An arginine on an exposed strand, bordered by other basic residues and reached by both antibody chains, is the landmark of this site. The target is UPF0235 protein COT47_06360 from the DPANN group, possibly just one domain of it.

Target: MEDIKKYIDAGKLKVIVKPNAKKTEIISFDETKKALRITVSAVPDKDRANKELIRYLSKLLKARITILRGSKSREKCLEIRQL

The starting binder is an antibody Fv: VH: EVQLVQSGAEVKKPGASVKVSCKASGYTFTDNGIYWVRQAPGQGLEWIGEINPLDGETNFNEKFKSRATLTVDTSTSTAYLELSSLRSEDTAVYYCARSSSLDYWGQGTLVTVSS VL: DIQMTQSPSSLSASVGDRVTITCKASQNINKTLAWFQQKPGKAPKGLIRSASKLLSGVPSRFSGSGSGTDFTLTISSLQPEDFATYYCQQYYYVTITFGQGTKVEIK

The predicted pose of the binder on its target:
């Protein structure tokens, strides 16, 4: 349940996003890329996929989430800050 | 290269408002938050608040929450701080910075509040 | 509120000295700490993020260490351009706080 918190390193979390999915969910941890693979139930336009990603993870982690790098890429570095 | 360019110095009277701009370039503006920090003459650094350009969400230091407004204009990649009900103790250099670790800083905007 | 306490508040040193500045957080912030250098009349300049990771363009004589509550900035051989004020900052919590600063002066 709290398993994904172990992948947060100095407040950072790498993710690989697949938009246009039926459901927003964490699929797996990619050991080679050291990133969480996450599907997102939003089309990849006008930052909709990014907003859904942040909404989902903010709720799951009960934290503030921002994108540090990769806003326009499927590979993103996120920042996690405690409320 | 990442740049944050701020508007010029301001002189205000007590009770007035000031609006400082911060134009970002050299990165995707919806990546990273924009953070506002001030420094009174001879003093340390004080965090005012932050805004996420992606969705406009803000957080504030409680000290400023009632008087500070943060906005962004994504079409111009510009962030704004508005501080109202100015007092002489608000005299400071106001900085914008990128990311929570404040990796890039604007040049600063001196705001002088004097009667 | 997380208090960040730097030691010393000021120091005098000679070119070539090894300088150590400490920063103590009132709560565990893991490695989520940054260091800045500020010269008079200038904006702060980032030196280190994540406690120990040098930012681009920062000379290798600067190093950072620590985790949890106790952090150290070290300048291995002080140079004339290193006389400045140094600040630590935590970004573990949404509320950002800074240390009070350490002024490094020429002896």
């Amino acid at each position: 349940m709290e398993d994904i918190k172990k992948y947060i390193d100095a407040g950072k979390l790498k993710v690989i996003v697949k938009p246009n999915a039926k459901k927003t969910e964490i699929i797996s941890f990619d050991e080679t890329k050291k990133a969480l693979r996450i599907t997102v139930s939003a089309v990849p336009d006008k930052d909709r996929a990014n907003k859904e990603l942040i909404r989902y993870l903010s709720k799951l982690l009960k934290a503030r989430i921002t994108i540090l790098r990769g806003s326009k890429s499927r590979e993103k570095c996120l920042e996690i800050r405690q409320l | 290269e990442v740049q944050l360019v701020q508007s010029g110095a301001e002189v205000k009277k007590p009770g007035a408002s000031v609006k400082v701009s911060c134009k970002a370039s050299g990165y995707t503006f919806t990546d990273n938050g924009i953070y506002w920090v001030r420094q009174a003459p001879g003093q340390g650094l004080e965090w005012i608040g932050e805004i996420n350009p992606l969705d406009g969400e803000t957080n504030f230091n409680e000290k400023f929450k009632s008087r500070a407004t943060l906005t962004v204009d994504t079409s111009t990649s510009t962030a704004y701080l508005e501080l109202s009900s100015l007092r002489s103790e608000d005299t400071a250099v106001y900085y914008c910075a990128r990311s929570s670790s404040l990796d890039y800083w604007g040049q600063g905007t001196l705001v002088t509040v004097s009667s | 509120d997380i208090q960040m306490t730097q030691s010393p508040s000021s120091l005098s040193a000679s070119v070539g000295d090894r300088v150590t500045i400490t920063c103590k957080a009132s709560q565990n912030i893991n490695k989520t700490l940054a260091w800045f250098q500020q010269k008079p009349g200038k904006a702060p300049k980032g030196l280190i993020r994540s406690a120990s990771k040098l930012l681009s363009g920062v000379p290798s004589r600067f190093s950072g260490s620590g985790s949890g509550t106790d952090f150290t900035l070290t300048i291995s051989s002080l140079q004339p351009e290193d006389f400045a004020t140094y600040y630590c900052q935590q970004y573990y919590y949404v509320t950002i706080t800074f240390g009070q600063g350490t002024k490094v002066e020429i002896k």

That arginine is R81, and its basic neighbours on the binding face are K12, R64 and R69. Residues marked HC (heavy chain) or LC (light chain) belong to the antibody, unmarked ones belong to the target, and numbering is sequential along each chain. All structures and mutation effects here are computed, not measured. Each trial mutates the running best, initially the starting design.

Trial 1. HC T58, in CDR-H2, has no lasting contact with the target. What does HC T58V do?

Prediction: Computed binding is essentially unchanged, and the starting design stays. Valine makes no lasting contact either, so trading a hydroxyl for a methyl here probably alters nothing the target meets.

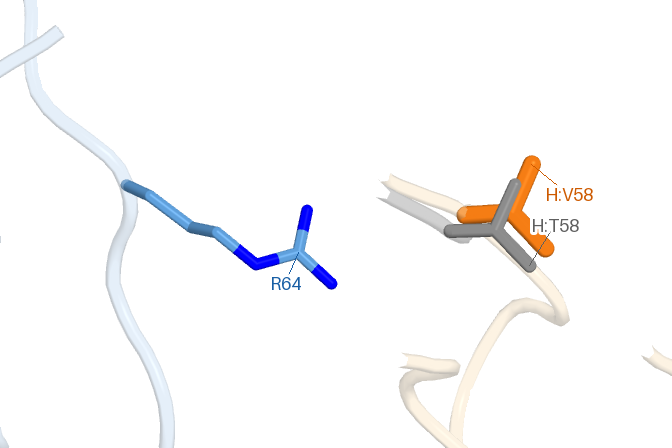
HC T58V near target R64, with the old side chain in gray, the new one in orange and the target in blue. Throughout, dashed lines are the polar contacts of just the one model drawn; the text counts only contacts that most of the models share.

Trial 2. LC Y91, in CDR-L3, only grazes E79 and R81. What follows when LC Y91G removes its side chain?

Prediction: The predicted effect is neutral, and the mutation is not kept. Glycine still brushes R81, while LC I96 comes to rest against R81 and HC E57 gains a backbone hydrogen bond with R64. The ring seems to contribute little, or these new contacts make up for it.

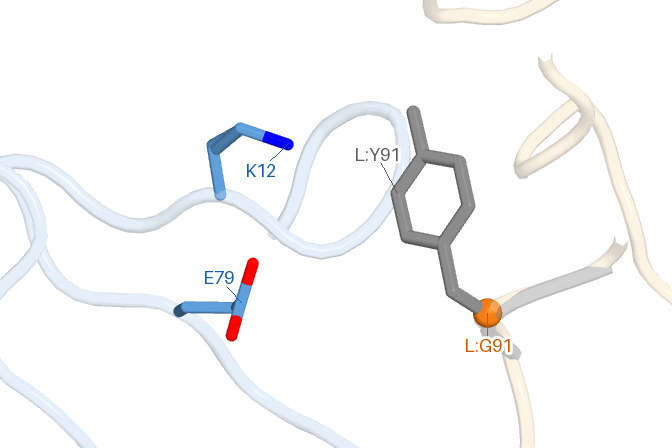
LC Y91G with target K12 and E79.

Trial 3. HC S100, in CDR-H3, hydrogen-bonds to E79 and lies against R81. How does HC S100D fare?

Prediction: Predicted binding is stronger, and this becomes the running best. The aspartate takes different partners, forming salt bridges with K12 and R69 and resting on L68, while LC I96 gains contact with R81. A carboxylate that pairs with these basic side chains is probably worth more than the serine's hydrogen bond.

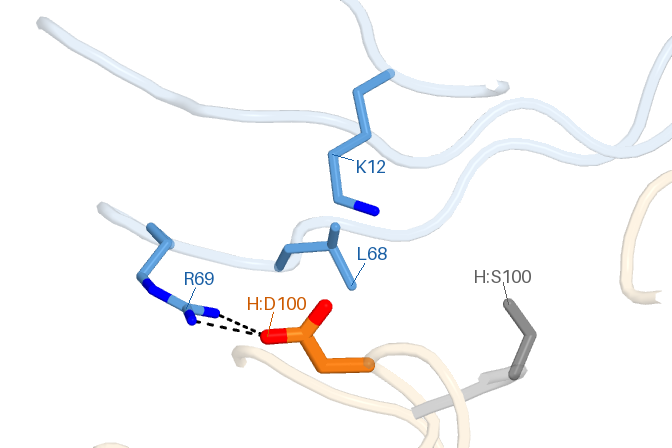
HC S100D with target K12, L68 and R69, the old binder laid onto the new pose.

Trial 4. LC Y92, in CDR-L3, lies against Q82, and their backbones are hydrogen-bonded. What is the effect of LC Y92D?

Prediction: Computed binding goes down sharply, and the mutation is dropped. The variant has no reliable placement on the target, so its contacts cannot be read. Aspartate has the same backbone groups as tyrosine, which suggests that the ring matters, either by covering Q82 or by shaping the loop.

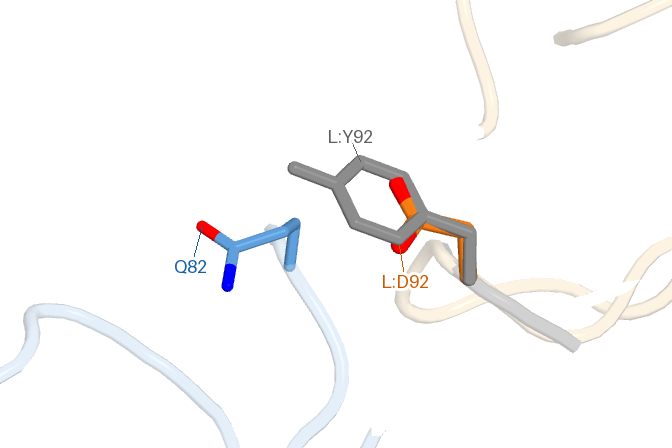
LC Y92D with target Q82, the variant laid onto the earlier design's pose.

Trial 5. HC S99, in CDR-H3, makes glancing contact with T66, L68 and E79. What happens with the much larger side chain of HC S99W?

Prediction: Predicted binding is about the same, so the running best stands. Tryptophan leans on E79 and hydrogen-bonds to it, and HC L54 reaches K51, but HC Y35 loses its hydrogen bond to R81. The gains and the loss may cancel.

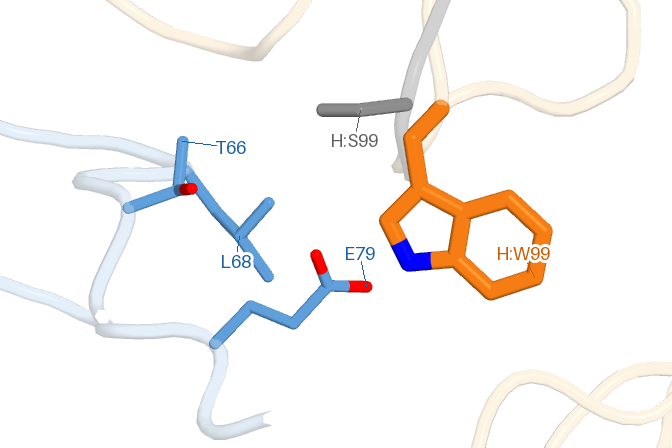
HC S99W with target T66, L68 and E79.

Trial 6. LC Y93, in CDR-L3, rests against Q82. What does LC Y93V change?

Prediction: The mutation is disfavored by the calculation and set aside. Valine still touches Q82, but the heavy chain's contacts shift. HC L54 meets D47 and K51, HC E57 forms a salt bridge with R64, and HC D31 loses its hold on L68, R69 and the G70 backbone. The short, branched side chain may alter how the whole Fv sits, though the local contacts do not show how.

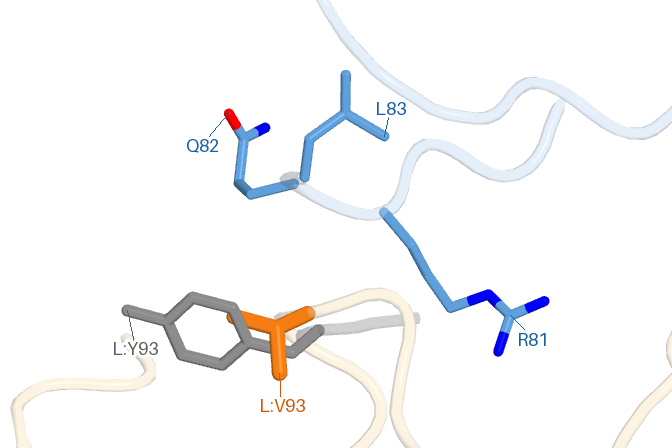
LC Y93V with target R81, Q82 and L83.

Trial 7. LC V94, in CDR-L3, nestles among R64, R81 and L83 and makes backbone hydrogen bonds with R81 and Q82. How does LC V94W compare?

Prediction: Predicted binding is far weaker, and valine stays. No dependable complex emerges for the variant. An indole is probably too large for this niche and would push the loop out of hydrogen-bonding range.

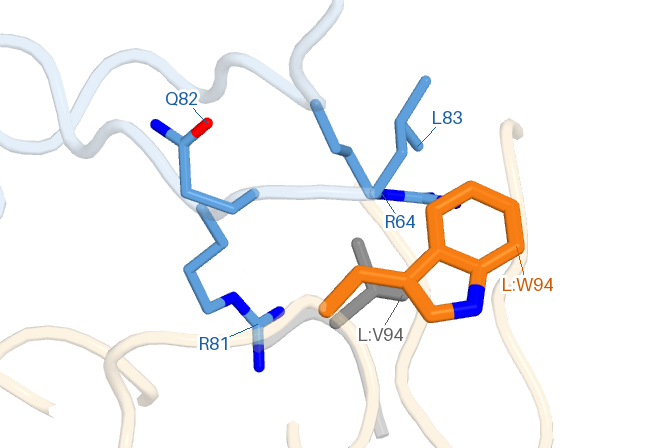
LC V94W with target R64, R81, Q82 and L83.

Trial 8. HC D31, in CDR-H1, lies along L68, R69 and S71. It hydrogen-bonds to the backbones of L68, G70 and S71 and to the S71 side chain. What comes of HC D31S?

Prediction: The predicted effect is negative, so aspartate is retained. Serine only skims L68 and R69. HC N32 also loses its backbone bond to I67 and HC Y35 leaves R81, although LC T32 settles against A10. A short hydroxyl apparently cannot replace a carboxylate that accepts hydrogen bonds from the G70–S71 loop.

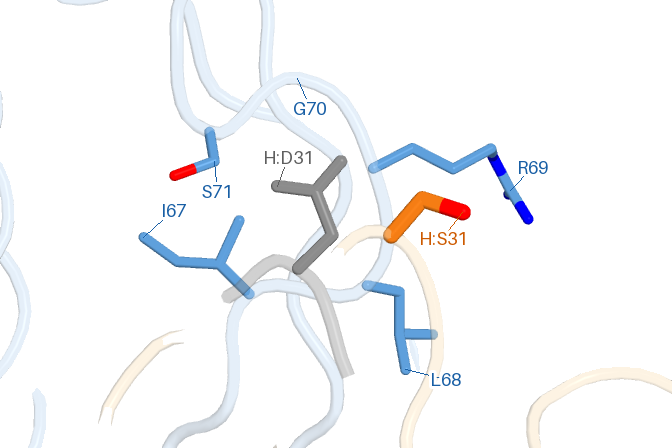
HC D31S with target I67, L68, R69, G70 and S71.

Trial 9. LC S50, in CDR-L2, just brushes A10. What is the result of LC S50L?

Prediction: Computed binding falls steeply, and the mutation is discarded. The variant's position on the target is too uncertain to interpret. Leucine may crowd A10 or the neighbouring antibody loops, since a light contact need not mean spare room.

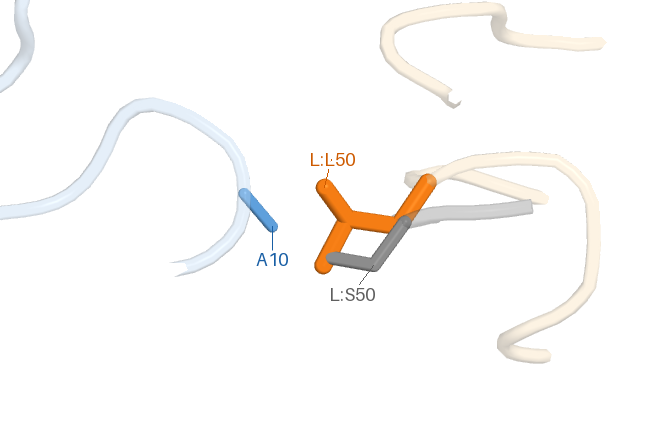
LC S50L with target A10.

Trial 10. LC T32, in CDR-L1, lightly touches A10 and G11. How does the calculation treat LC T32A?

Prediction: Predicted binding is weaker, and threonine remains. Alanine keeps no regular contact with the target, and HC N59 loses touch with R64. Threonine may help seat this edge of the interface, but such faint contacts explain the result only in part.

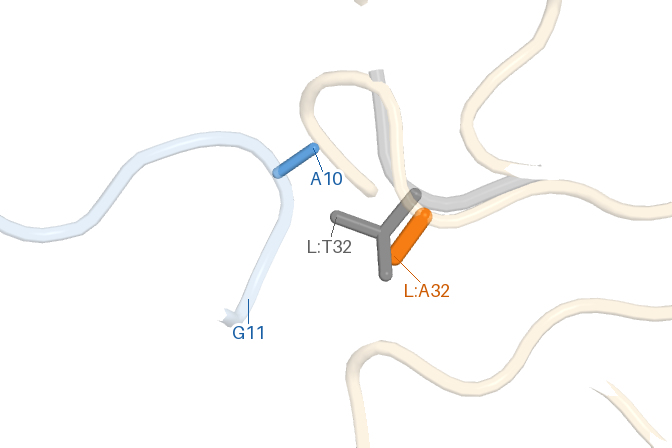
LC T32A with target A10 and G11.

Trial 11. HC N32, in CDR-H1, pairs backbone to backbone with I67, lies against L68 and hydrogen-bonds to the L68 backbone. What does HC N32G do?

Prediction: Computed binding goes up, and HC N32G+S100D is the new running best. Glycine keeps only the backbone bond to I67, so added contacts do not explain the gain. Without a side chain, the loop may fit against the target strand with less strain.

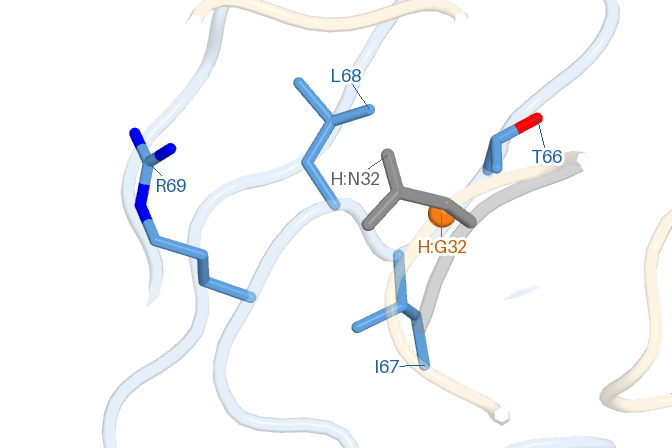
HC N32G with target T66, I67, L68 and R69.

Trial 12. LC Y91 now sits at the fringe of A10, E79 and R81. What follows from LC Y91W?

Prediction: The calculation disfavors it, and tyrosine stays. Tryptophan presses on E79 and R81, but LC V94 loses its backbone hydrogen bond with R81. Since glycine is tolerated here in trial 2, the likely problem is extra bulk disturbing a more useful contact nearby.

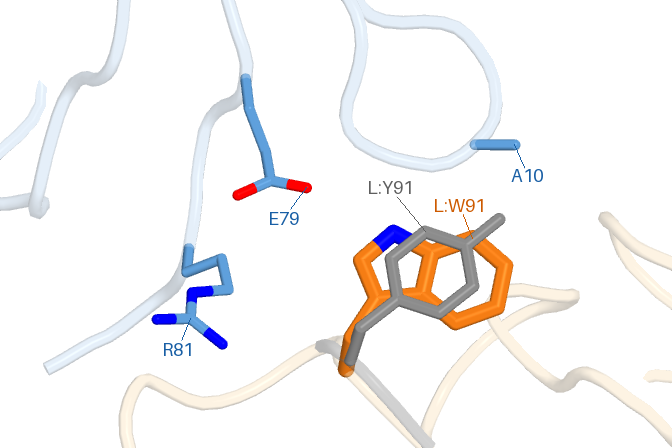
LC Y91W with target A10, E79 and R81.

Trial 13. HC D100 forms salt bridges with K12 and R69 and touches L68. What happens when HC D100R reverses its charge?

Prediction: The predicted effect is strongly negative, and the running best holds. Arginine finds a salt bridge with E79 and a hydrogen bond to the I80 backbone, but lies against the like-charged R81. HC N59 gains a hydrogen bond to R64, while HC T28 leaves K72, HC T30 leaves S71 and LC I96 leaves R81. Serine and arginine both engage E79, and both fare worse than aspartate, suggesting that K12 and R69 are the more valuable partners.

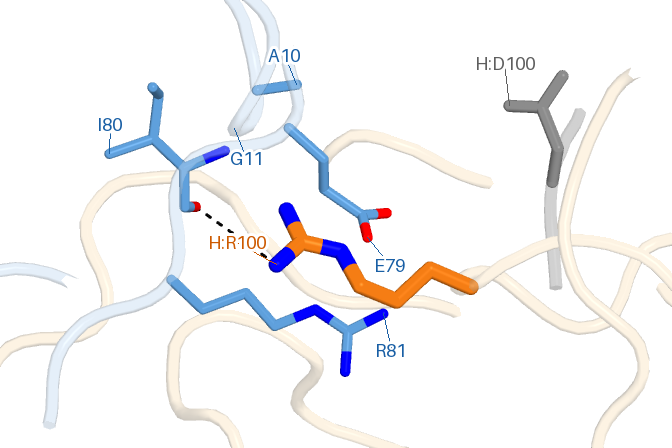
HC D100R with target A10, G11, E79, I80 and R81, the old binder laid onto the new pose.

Trial 14. HC D31 touches L68 and R69 and hydrogen-bonds to G70 and S71. How does HC D31Y fare?

Prediction: Computed binding goes down, and the mutation is not adopted. Tyrosine lies against R69 and S71 without those hydrogen bonds, and the contacts of HC T28 with K72, HC T30 with S71 and HC L54 with I67 disappear. With a smaller and a larger replacement both disfavored, the carboxylate itself appears to be what matters.

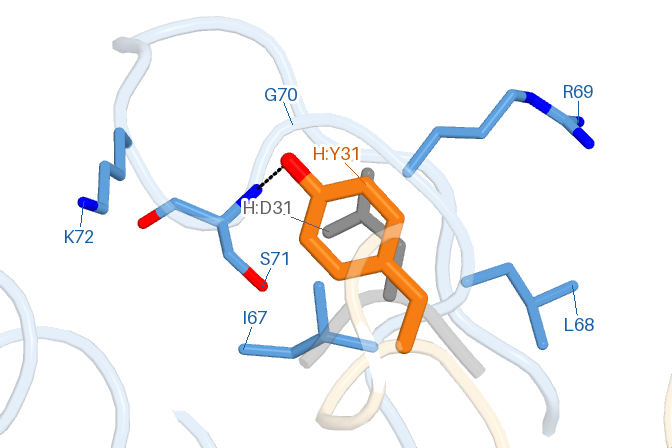
HC D31Y with target I67, L68, R69, G70, S71 and K72.

Trial 15. LC Y93 still lies against Q82. What is the effect of LC Y93R?

Prediction: Predicted binding holds level, and the running best is unchanged. Arginine keeps the Q82 contact and adds a hydrogen bond to the L83 backbone, while LC T32 moves against A10. Taken with the valine of trial 6, this suggests that reach matters more here than aromaticity.

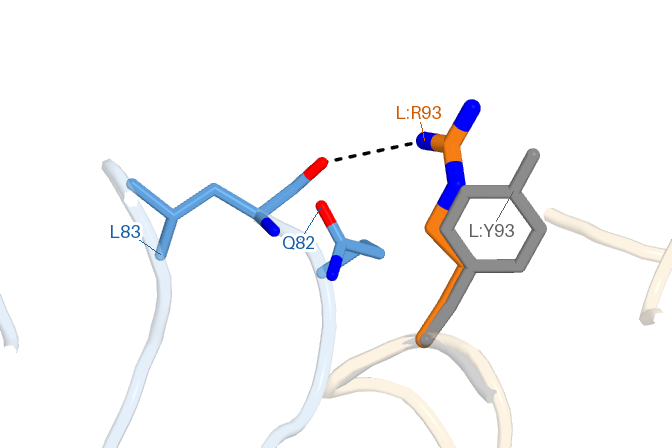
LC Y93R with target Q82 and L83.

Trial 16. HC E57, in CDR-H2, is in marginal contact with R64. What does the charge reversal HC E57K bring?

Prediction: The predicted effect is negligible, and glutamate stays. Lysine likewise only grazes R64, and HC G32 gains a backbone bond with L68. Charge probably counts for little when the side chains hardly meet.

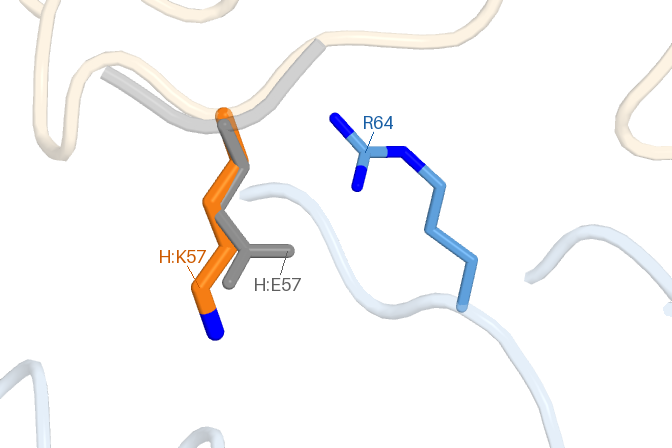
HC E57K with target R64.

Trial 17. HC G32 hydrogen-bonds to I67, backbone to backbone. How does HC G32Y compare?

Prediction: Predicted binding is much weaker, and glycine is retained. Tyrosine leans on R69, but the I67 bond is gone. HC T28, HC T30 and HC D31 lose contacts with K72, S71 and L68 respectively, although HC N59 gains a hydrogen bond to R64. The order of glycine, then asparagine, then tyrosine suggests that bulk here pries CDR-H1 off the strand.

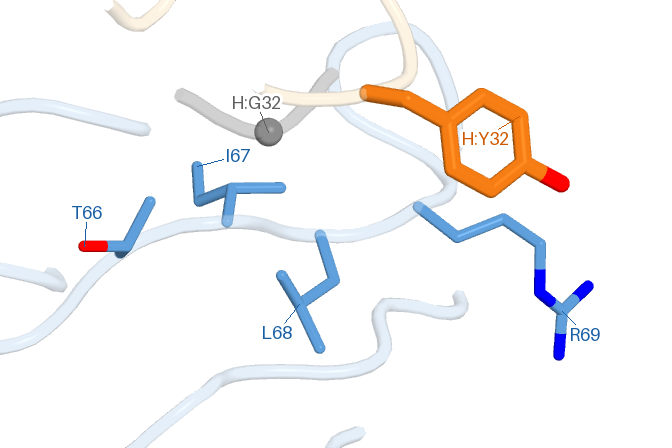
HC G32Y with target T66, I67, L68 and R69.

The best design overall is HC N32G+S100D. Its modelled interface is confident, and its predicted binding is far stronger than that of the starting design.

Final design: VH: EVQLVQSGAEVKKPGASVKVSCKASGYTFTDGGIYWVRQAPGQGLEWIGEINPLDGETNFNEKFKSRATLTVDTSTSTAYLELSSLRSEDTAVYYCARSDSLDYWGQGTLVTVSS VL: DIQMTQSPSSLSASVGDRVTITCKASQNINKTLAWFQQKPGKAPKGLIRSASKLLSGVPSRFSGSGSGTDFTLTISSLQPEDFATYYCQQYYYVTITFGQGTKVEIK

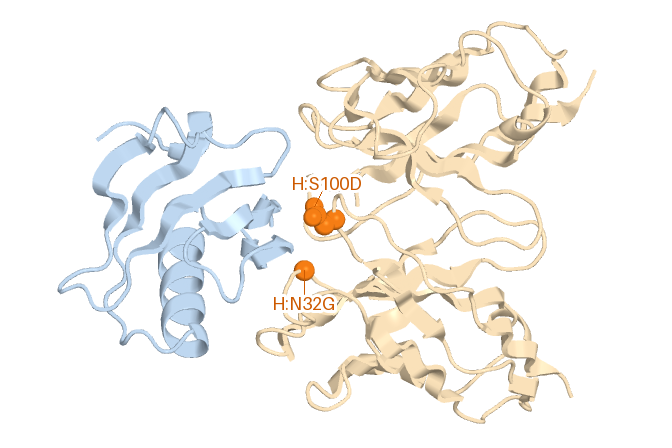
The final complex, with the target in pale blue, the binder in pale orange and the side chains that differ from the start as orange spheres.

The predictions favor a binder that combines well-placed acids with close backbone pairing. They favor aspartate at HC 100 to bridge K12 and R69, aspartate at HC 31 to hydrogen-bond with G70 and S71, and glycine at HC 32 against I67. On the light chain they favor tyrosine at LC 92 and a compact valine at LC 94, both paired with the Q82 backbone, along with a long side chain at LC 93. Serine at LC 50 and threonine at LC 32 are preferred to the replacements tried beside A10. HC E50 also forms a modelled salt bridge with R81, though no trial tests it.

The calculation disfavors added bulk at HC 32, LC 50, LC 91 and LC 94, arginine at HC 100, and replacing HC D31. Negative charge is not a general remedy for this basic face: it is strongly disfavored at LC 92, makes little difference at HC 57, and is favored where it has specific partners within reach.